Designing a Minibinder against YbaB

The target was the nucleoid-associated protein YbaB from Actinoplanes.

Target sequence: MASNTEPLLDPDAALDQVRAWQGEIDRMLARTRTMSLRMRELRVTASDPRHLVEVTINSSGALLDIRFGPRLPQYDPVHVARIVMATVQTARRQALRLTREIIDETVGPDSTAAREMIISTAESLGEPA

Starting binder sequence: MARVLRRIRRIFFKILRKIKLSLEFGGEDDFERIVLRVLHKKYKKKVIKLFYSVFLDENLEER

In silico complex, binder last:
């Protein structure tokens, strides 16, 4: 069997290795807690180039606030709707960039968990990962 | 032999219980669930492999 070629481990060394793995798990969970707090506090504000519309979203893409500038009435409603949607998309792209940075700084880049988190965030924001 | 297996099993279930409790109380945090799932899968394999290494070592003592 392939397992018969592996080094045998005495019980005390095995226990030490499991304890080391427990420490690794505890550290990763602590980093994840930090990441989750930063995600919950994340607010992204974007505006159009003419400052007619300003939107604020959270890390899941929910609209928290929208504000209109004084020149907005100069534009017809169809144009305003287009500006709002473009501004929301700008905010969502920035939110994905910022969440990538948070994940990289806490959990670390290029892990399976990090990739799954980025994909999940991109889906929530309606953005390509 | 039995004492070693009990210690390894106790630590293994302690780790799994910690993960299970976190999943039950982390219901609103999708990211914590992702991390816990990945950690559970990764370390379950490692603990099982380690368990068999100890079992093979105990059998060699009898030879």
């Amino acid at each position: 069997m392939a397992s018969n070629t592996e080094p045998l481990l005495d019980p005390d060394a095995a226990l030490d290795q499991v304890r080391a793995w427990q420490g690794e798990i505890d550290r990763m969970l602590a980093r994840t807690r930090t990441m989750s707090l930063r995600m919950r506090e994340l607010r992204v504000t974007a505006s159009d180039p003419r400052h007619l519309v300003e939107v604020t979203i959270n890390s899941s893409g929910a609209l928290l606030d929208i504000r209109f500038g004084p020149r907005l009435p100069q534009y017809d409603p169809v144009h305003v709707a287009r500006i709002v949607m473009a501004t929301v998309q700008t905010a969502r792209r920035q939110a994905l960039r910022l969440t990538r940075e948070i994940i990289d700084e806490t959990v670390g880049p290029d892990s399976t968990a990090a990739r799954e988190m980025i994909i999940s965030t991109a889906e929530s924001l309606g953005e390509p990962a | 032999m039995a004492r070693v297996l009990r210690r390894i099993r106790r630590i293994f279930f302690k780790i799994l219980r910690k993960i299970k409790l976190s999943l039950e109380f982390g219901g609103e945090d999708d990211f914590e669930r992702i991390v816990l799932r990945v950690l559970h899968k990764k370390y379950k394999k490692k603990v099982i492999k380690l368990f068999y290494s100890v079992f093979l070592d105990e059998n060699l003592e009898e030879r």

Every structure here was predicted, and every statement about binding was inferred from those predictions without any measurement.

Step 1. The change S53F left predicted affinity about where it was. Serine 53, in the binder's second helix, had only grazed target L9, whereas phenylalanine rested against target L8. An aromatic ring suits a leucine neighbour, but this single contact brought no clear benefit, and the starting design remained the parent sequence.

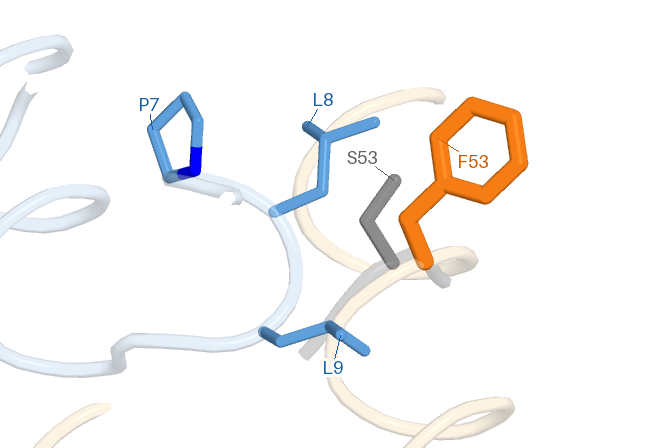
S53F is shown beside target P7, L8 and L9, with the old side chain in gray, the new one in orange and the target's residues in blue. These views use one predicted model apiece and draw its polar contacts as dashes; the text goes by what most predictions agree on, which may be fewer bonds.

Step 2. Together, V38L and K49S ranked level with the parent sequence. Leucine at binder position 38 lay against target T112 and A113, just as valine had, and neither side chain at 49 held a steady contact. Elsewhere, binder L39 gained target I25 while binder I34 lost target A113. Neither change was kept.

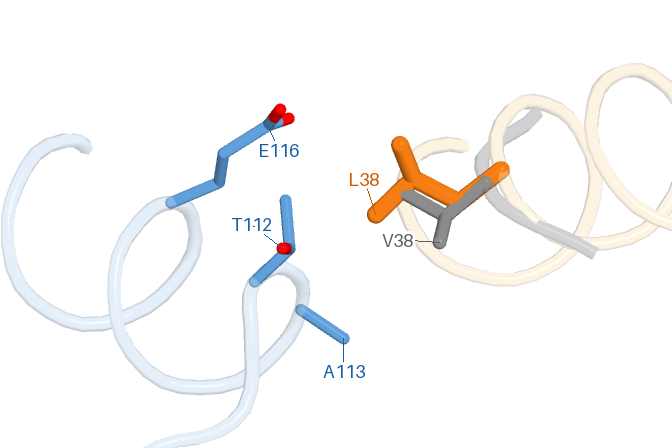
V38L is shown with target T112, A113 and E116.

Step 3. S53G was expected neither to help nor to hurt, and was set aside. Glycine skimmed target L9 much as serine had, and binder L39 picked up target I25. Since both enlarging and removing the side chain made little difference, position 53 seemed to contribute little in this design.

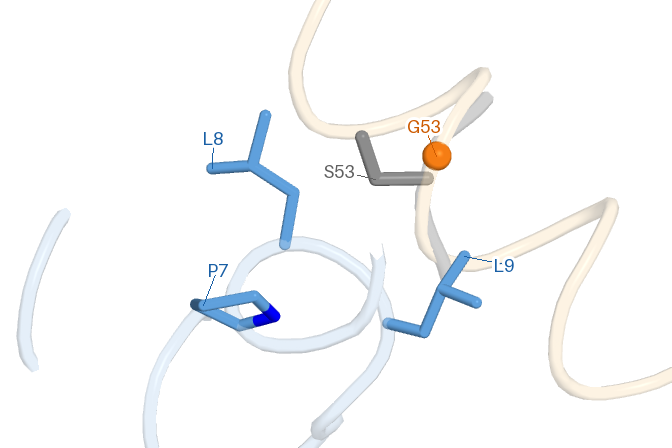
S53G is shown with target P7, L8 and L9.

Step 4. The pair R37Q and L50F gave a predicted loss and was discarded. In the parent sequence, these second-helix residues had different jobs: R37 formed a salt bridge with target E116, and L50 nestled against target A14 and W21. The variant could not be placed reliably, so its contacts were unknown. Neutral glutamine cannot form a salt bridge, and phenylalanine may have been too bulky, but the effects could not be separated.

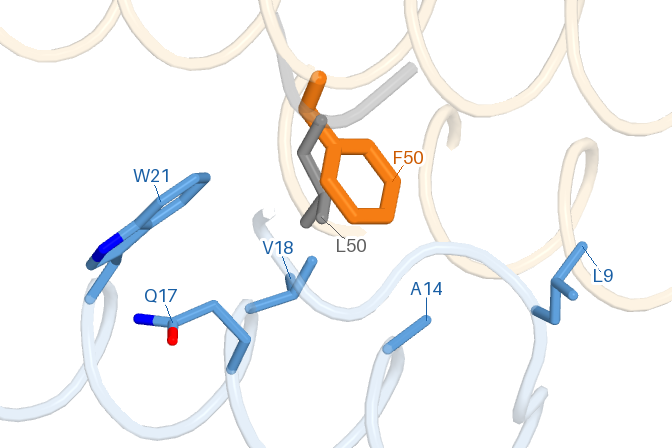
L50F is shown with target L9, A14, Q17, V18 and W21.

Step 5. With L56W, the ranking scarcely moved. Neither leucine nor tryptophan at this position, late in the second helix, touched the target consistently, so the large ring had no evident partner. Binder L39 gained target I25, and binder D57 lost target L9. The parent sequence stood.

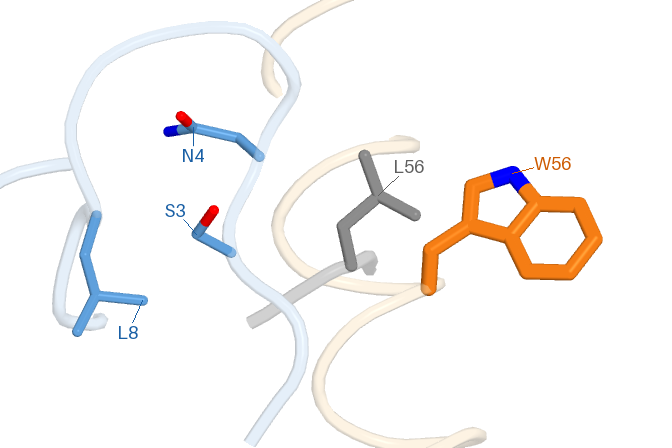
L56W is shown with target S3, N4 and L8.

Step 6. V47A was about equal to the parent sequence by the score and was not adopted. Binder V47 had leaned on target W21, which the shorter alanine hardly reached. Binder Y43, K46 and L50 also met that tryptophan in the parent sequence, which may explain why one weakened contact was tolerated.

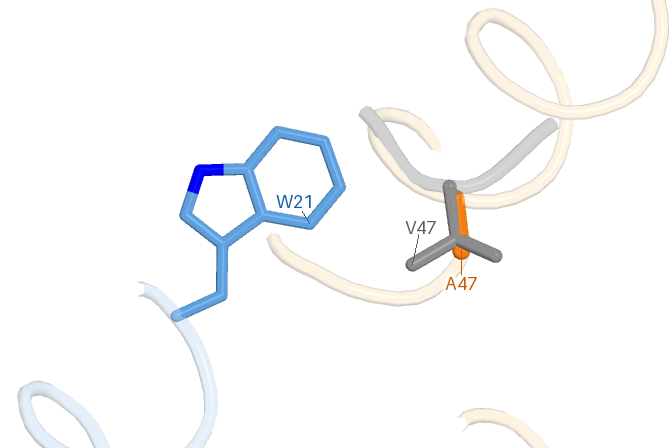
V47A is shown with target W21.

Step 7. Predicted affinity fell with D29I, and the change was rejected. Binder D29, in the loop between the helices, had made a hydrogen bond to target S36 and a salt bridge with target R40. An isoleucine side chain can make neither. No dependable binding arrangement emerged for the variant, suggesting that these polar links helped to anchor the loop.

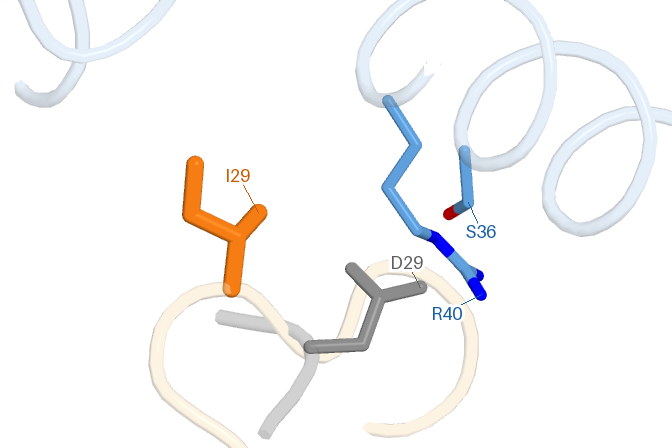
D29I is shown with target S36 and R40, with the variant laid onto the earlier design's pose.

Step 8. I11V produced no clear predicted gain or loss. In the binder's first helix, valine retained the contact that isoleucine had made with target V18, despite having one carbon fewer. Farther away, binder D57 lost touch with target L9. The parent sequence was retained.

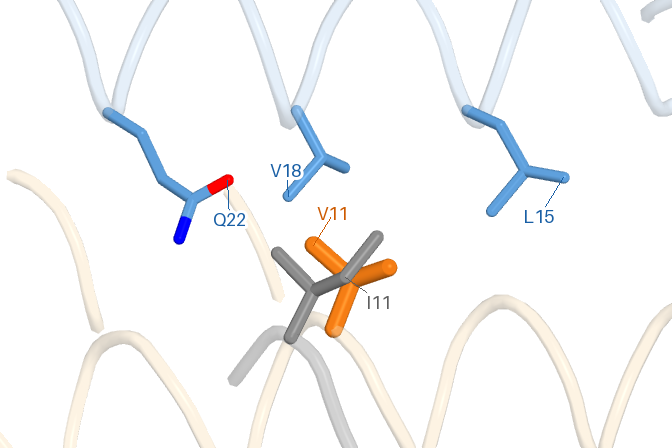
I11V is shown with target L15, V18 and Q22.

Step 9. The Y43I variant ranked lower and was dropped. Tyrosine 43, in the second helix, had packed against target W21 and I25 while hydrogen bonding to target E24. Isoleucine is hydrophobic but lacks both the ring and the hydroxyl. The variant's position on the target was uncertain, and either missing feature could have contributed to the loss.

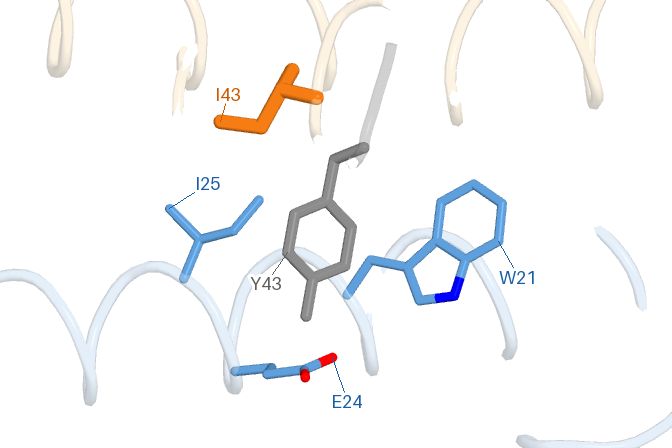
Y43I is shown with target W21, E24 and I25.

Step 10. Predicted affinity held steady with L56I, which was not carried forward. Like leucine and tryptophan before it, isoleucine found no lasting partner on the target, so binder position 56 appeared peripheral at this stage.

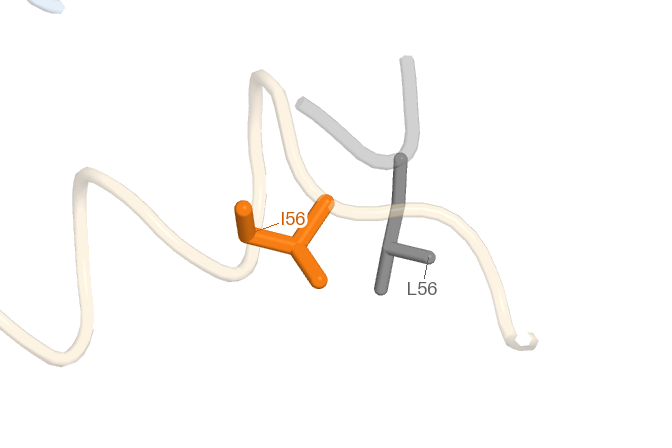
L56I is shown with the old binder laid onto the new pose and no target residue close enough to be drawn.

Step 11. V35R caused a large predicted loss and was rejected. Valine 35, in the second helix, had fitted against target T32 and M117. The variant yielded no trustworthy pose. The likely reason was that a long, charged arginine could not be accommodated in a snug, largely nonpolar site, where it would also have to shed water.

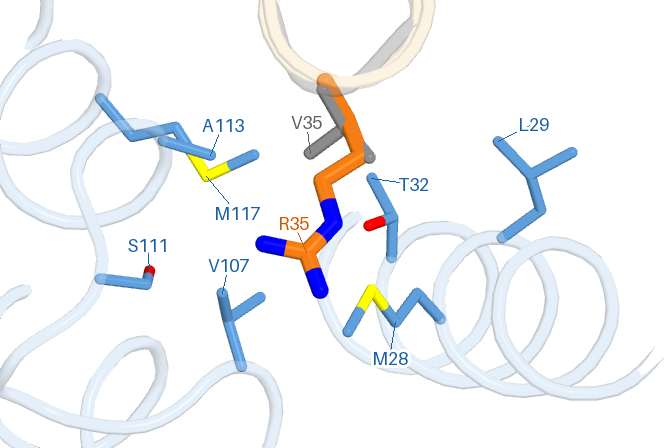
V35R is shown with target M28, L29, T32, V107, S111, A113 and M117.

Step 12. D57E ranked alongside the parent sequence and did not replace it. Near the end of the binder's second helix, aspartate had touched target L9, while the longer glutamate touched target L8 instead. One leucine contact was traded for another, and the side chain remained acidic beside nonpolar neighbours.

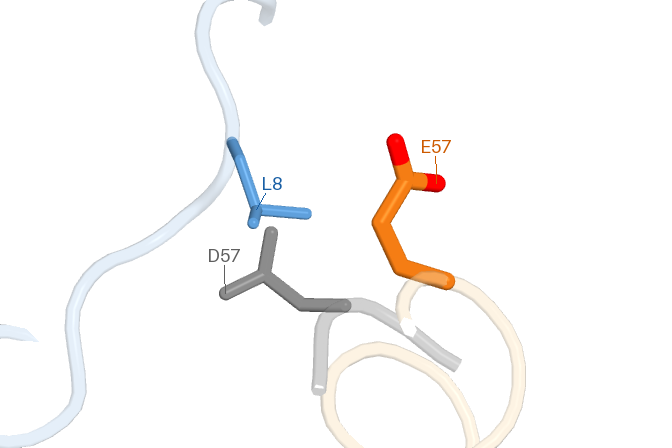
D57E is shown with target L8, with the old binder laid onto the new pose.

Step 13. D57Y delivered a predicted gain. Where aspartate had met only target L9, tyrosine spread across target L8, L9, D10 and P11, at the junction of a loop and a helix. A broad ring suits leucine and proline surfaces, and removing a negative charge near target D10 may also have helped. Both explanations fitted the neutral result with glutamate. This variant became the parent sequence.

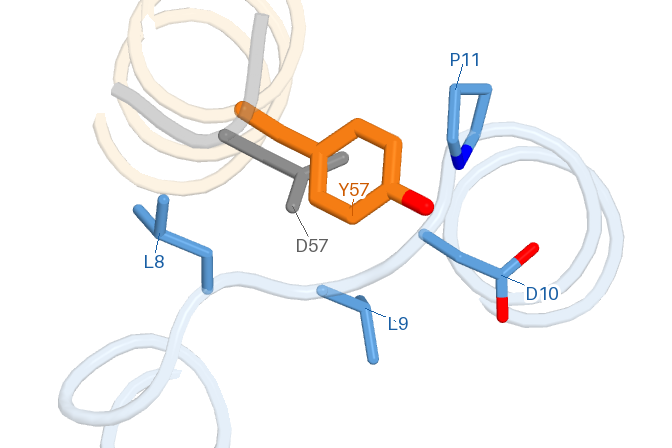
D57Y is shown with target L8, L9, D10 and P11.

Step 14. Combining I11A with L50S raised predicted affinity sharply. Alanine at binder position 11 still contacted target V18. Binder L50 had lain against target A14, Q17 and W21, whereas serine kept W21 and made a hydrogen bond to Q17. Meanwhile, binder I8 gained target P11 and binder F12 gained target A14 and V18, although binder L36 and L39 both lost target L29. The smaller side chains may have let the first helix settle closer to the target. Neither change was tested alone, so the credit belonged to the pair, and both entered the parent sequence.

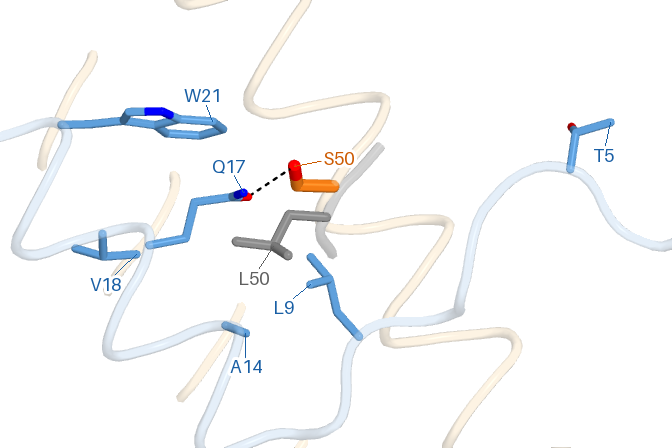
L50S is shown with target T5, L9, A14, Q17, V18 and W21.

Step 15. The S22L variant was superior by the score and became the new parent sequence. Leucine, in the first helix, only brushed target L29, as serine had, so the local contact did not explain the gain. Binder L36 and L39 regained target L29, while binder I15 and I19 lost target I25 and binder F31 lost target M39. Leucine favors helices more than serine does and may have steadied the binder or adjusted its seating.

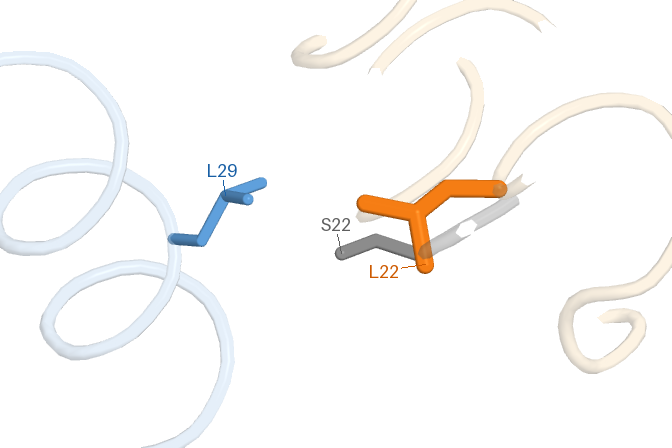
S22L is shown with target L29.

Step 16. F12R was expected to hurt binding and was not kept. Phenylalanine 12, in the first helix, had covered target A14, V18 and W21. Arginine kept W21 and hydrogen bonded to target Q17, but gave up the other two. Binder V47 also lost target W21, binder K49 lost its salt bridge with target E6, and binder S53 lost its hydrogen bond to the backbone of target L9. New contacts of binder V35 with target M117 and binder L39 with target I25 apparently did not compensate. This nonpolar patch seemed better served by the ring.

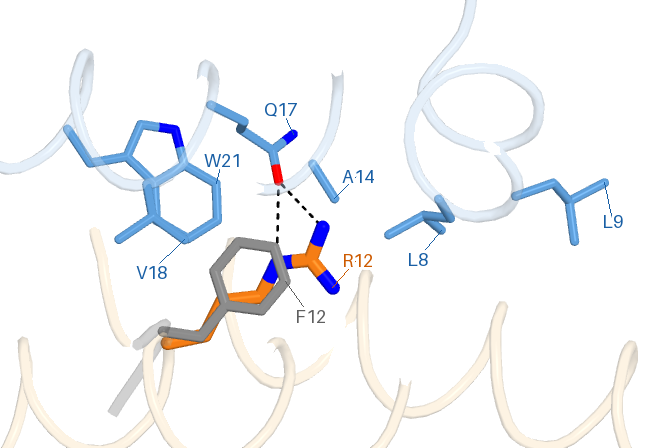
F12R is shown with target L8, L9, A14, Q17, V18 and W21.

The best design came from step 15 and carried I11A, S22L, L50S and D57Y. It ranked far higher than the starting design, with a confidently predicted interface.

Final binder sequence: MARVLRRIRRAFFKILRKIKLLLEFGGEDDFERIVLRVLHKKYKKKVIKSFYSVFLYENLEER

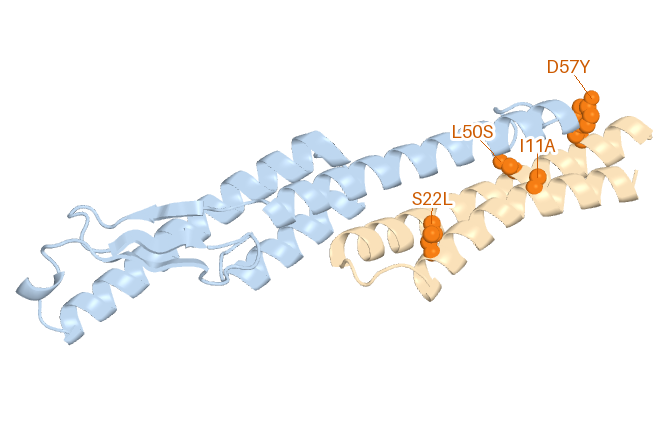
The whole final complex is shown with the target in pale blue, the binder in pale orange and the side chains that differ from the start as orange spheres.

The predictions favored a mostly hydrophobic binding face held by a few polar anchors. On the binder, they favored phenylalanine at 12 against target A14, V18 and W21, a compact nonpolar residue at 35 against target T32, and tyrosine at 57 across target L8 to P11. The anchors were tyrosine at 43, reaching target W21, E24 and I25, and aspartate at 29, paired with target S36 and R40. Small residues at 11 and 50 were favored as a pair, and leucine was preferred to serine at 22. Positions 47, 53 and 56 tolerated the substitutions tried in the starting design. The predictions argued against arginine at 12 or 35, against replacing either anchor with isoleucine, and against combining glutamine at 37 with phenylalanine at 50.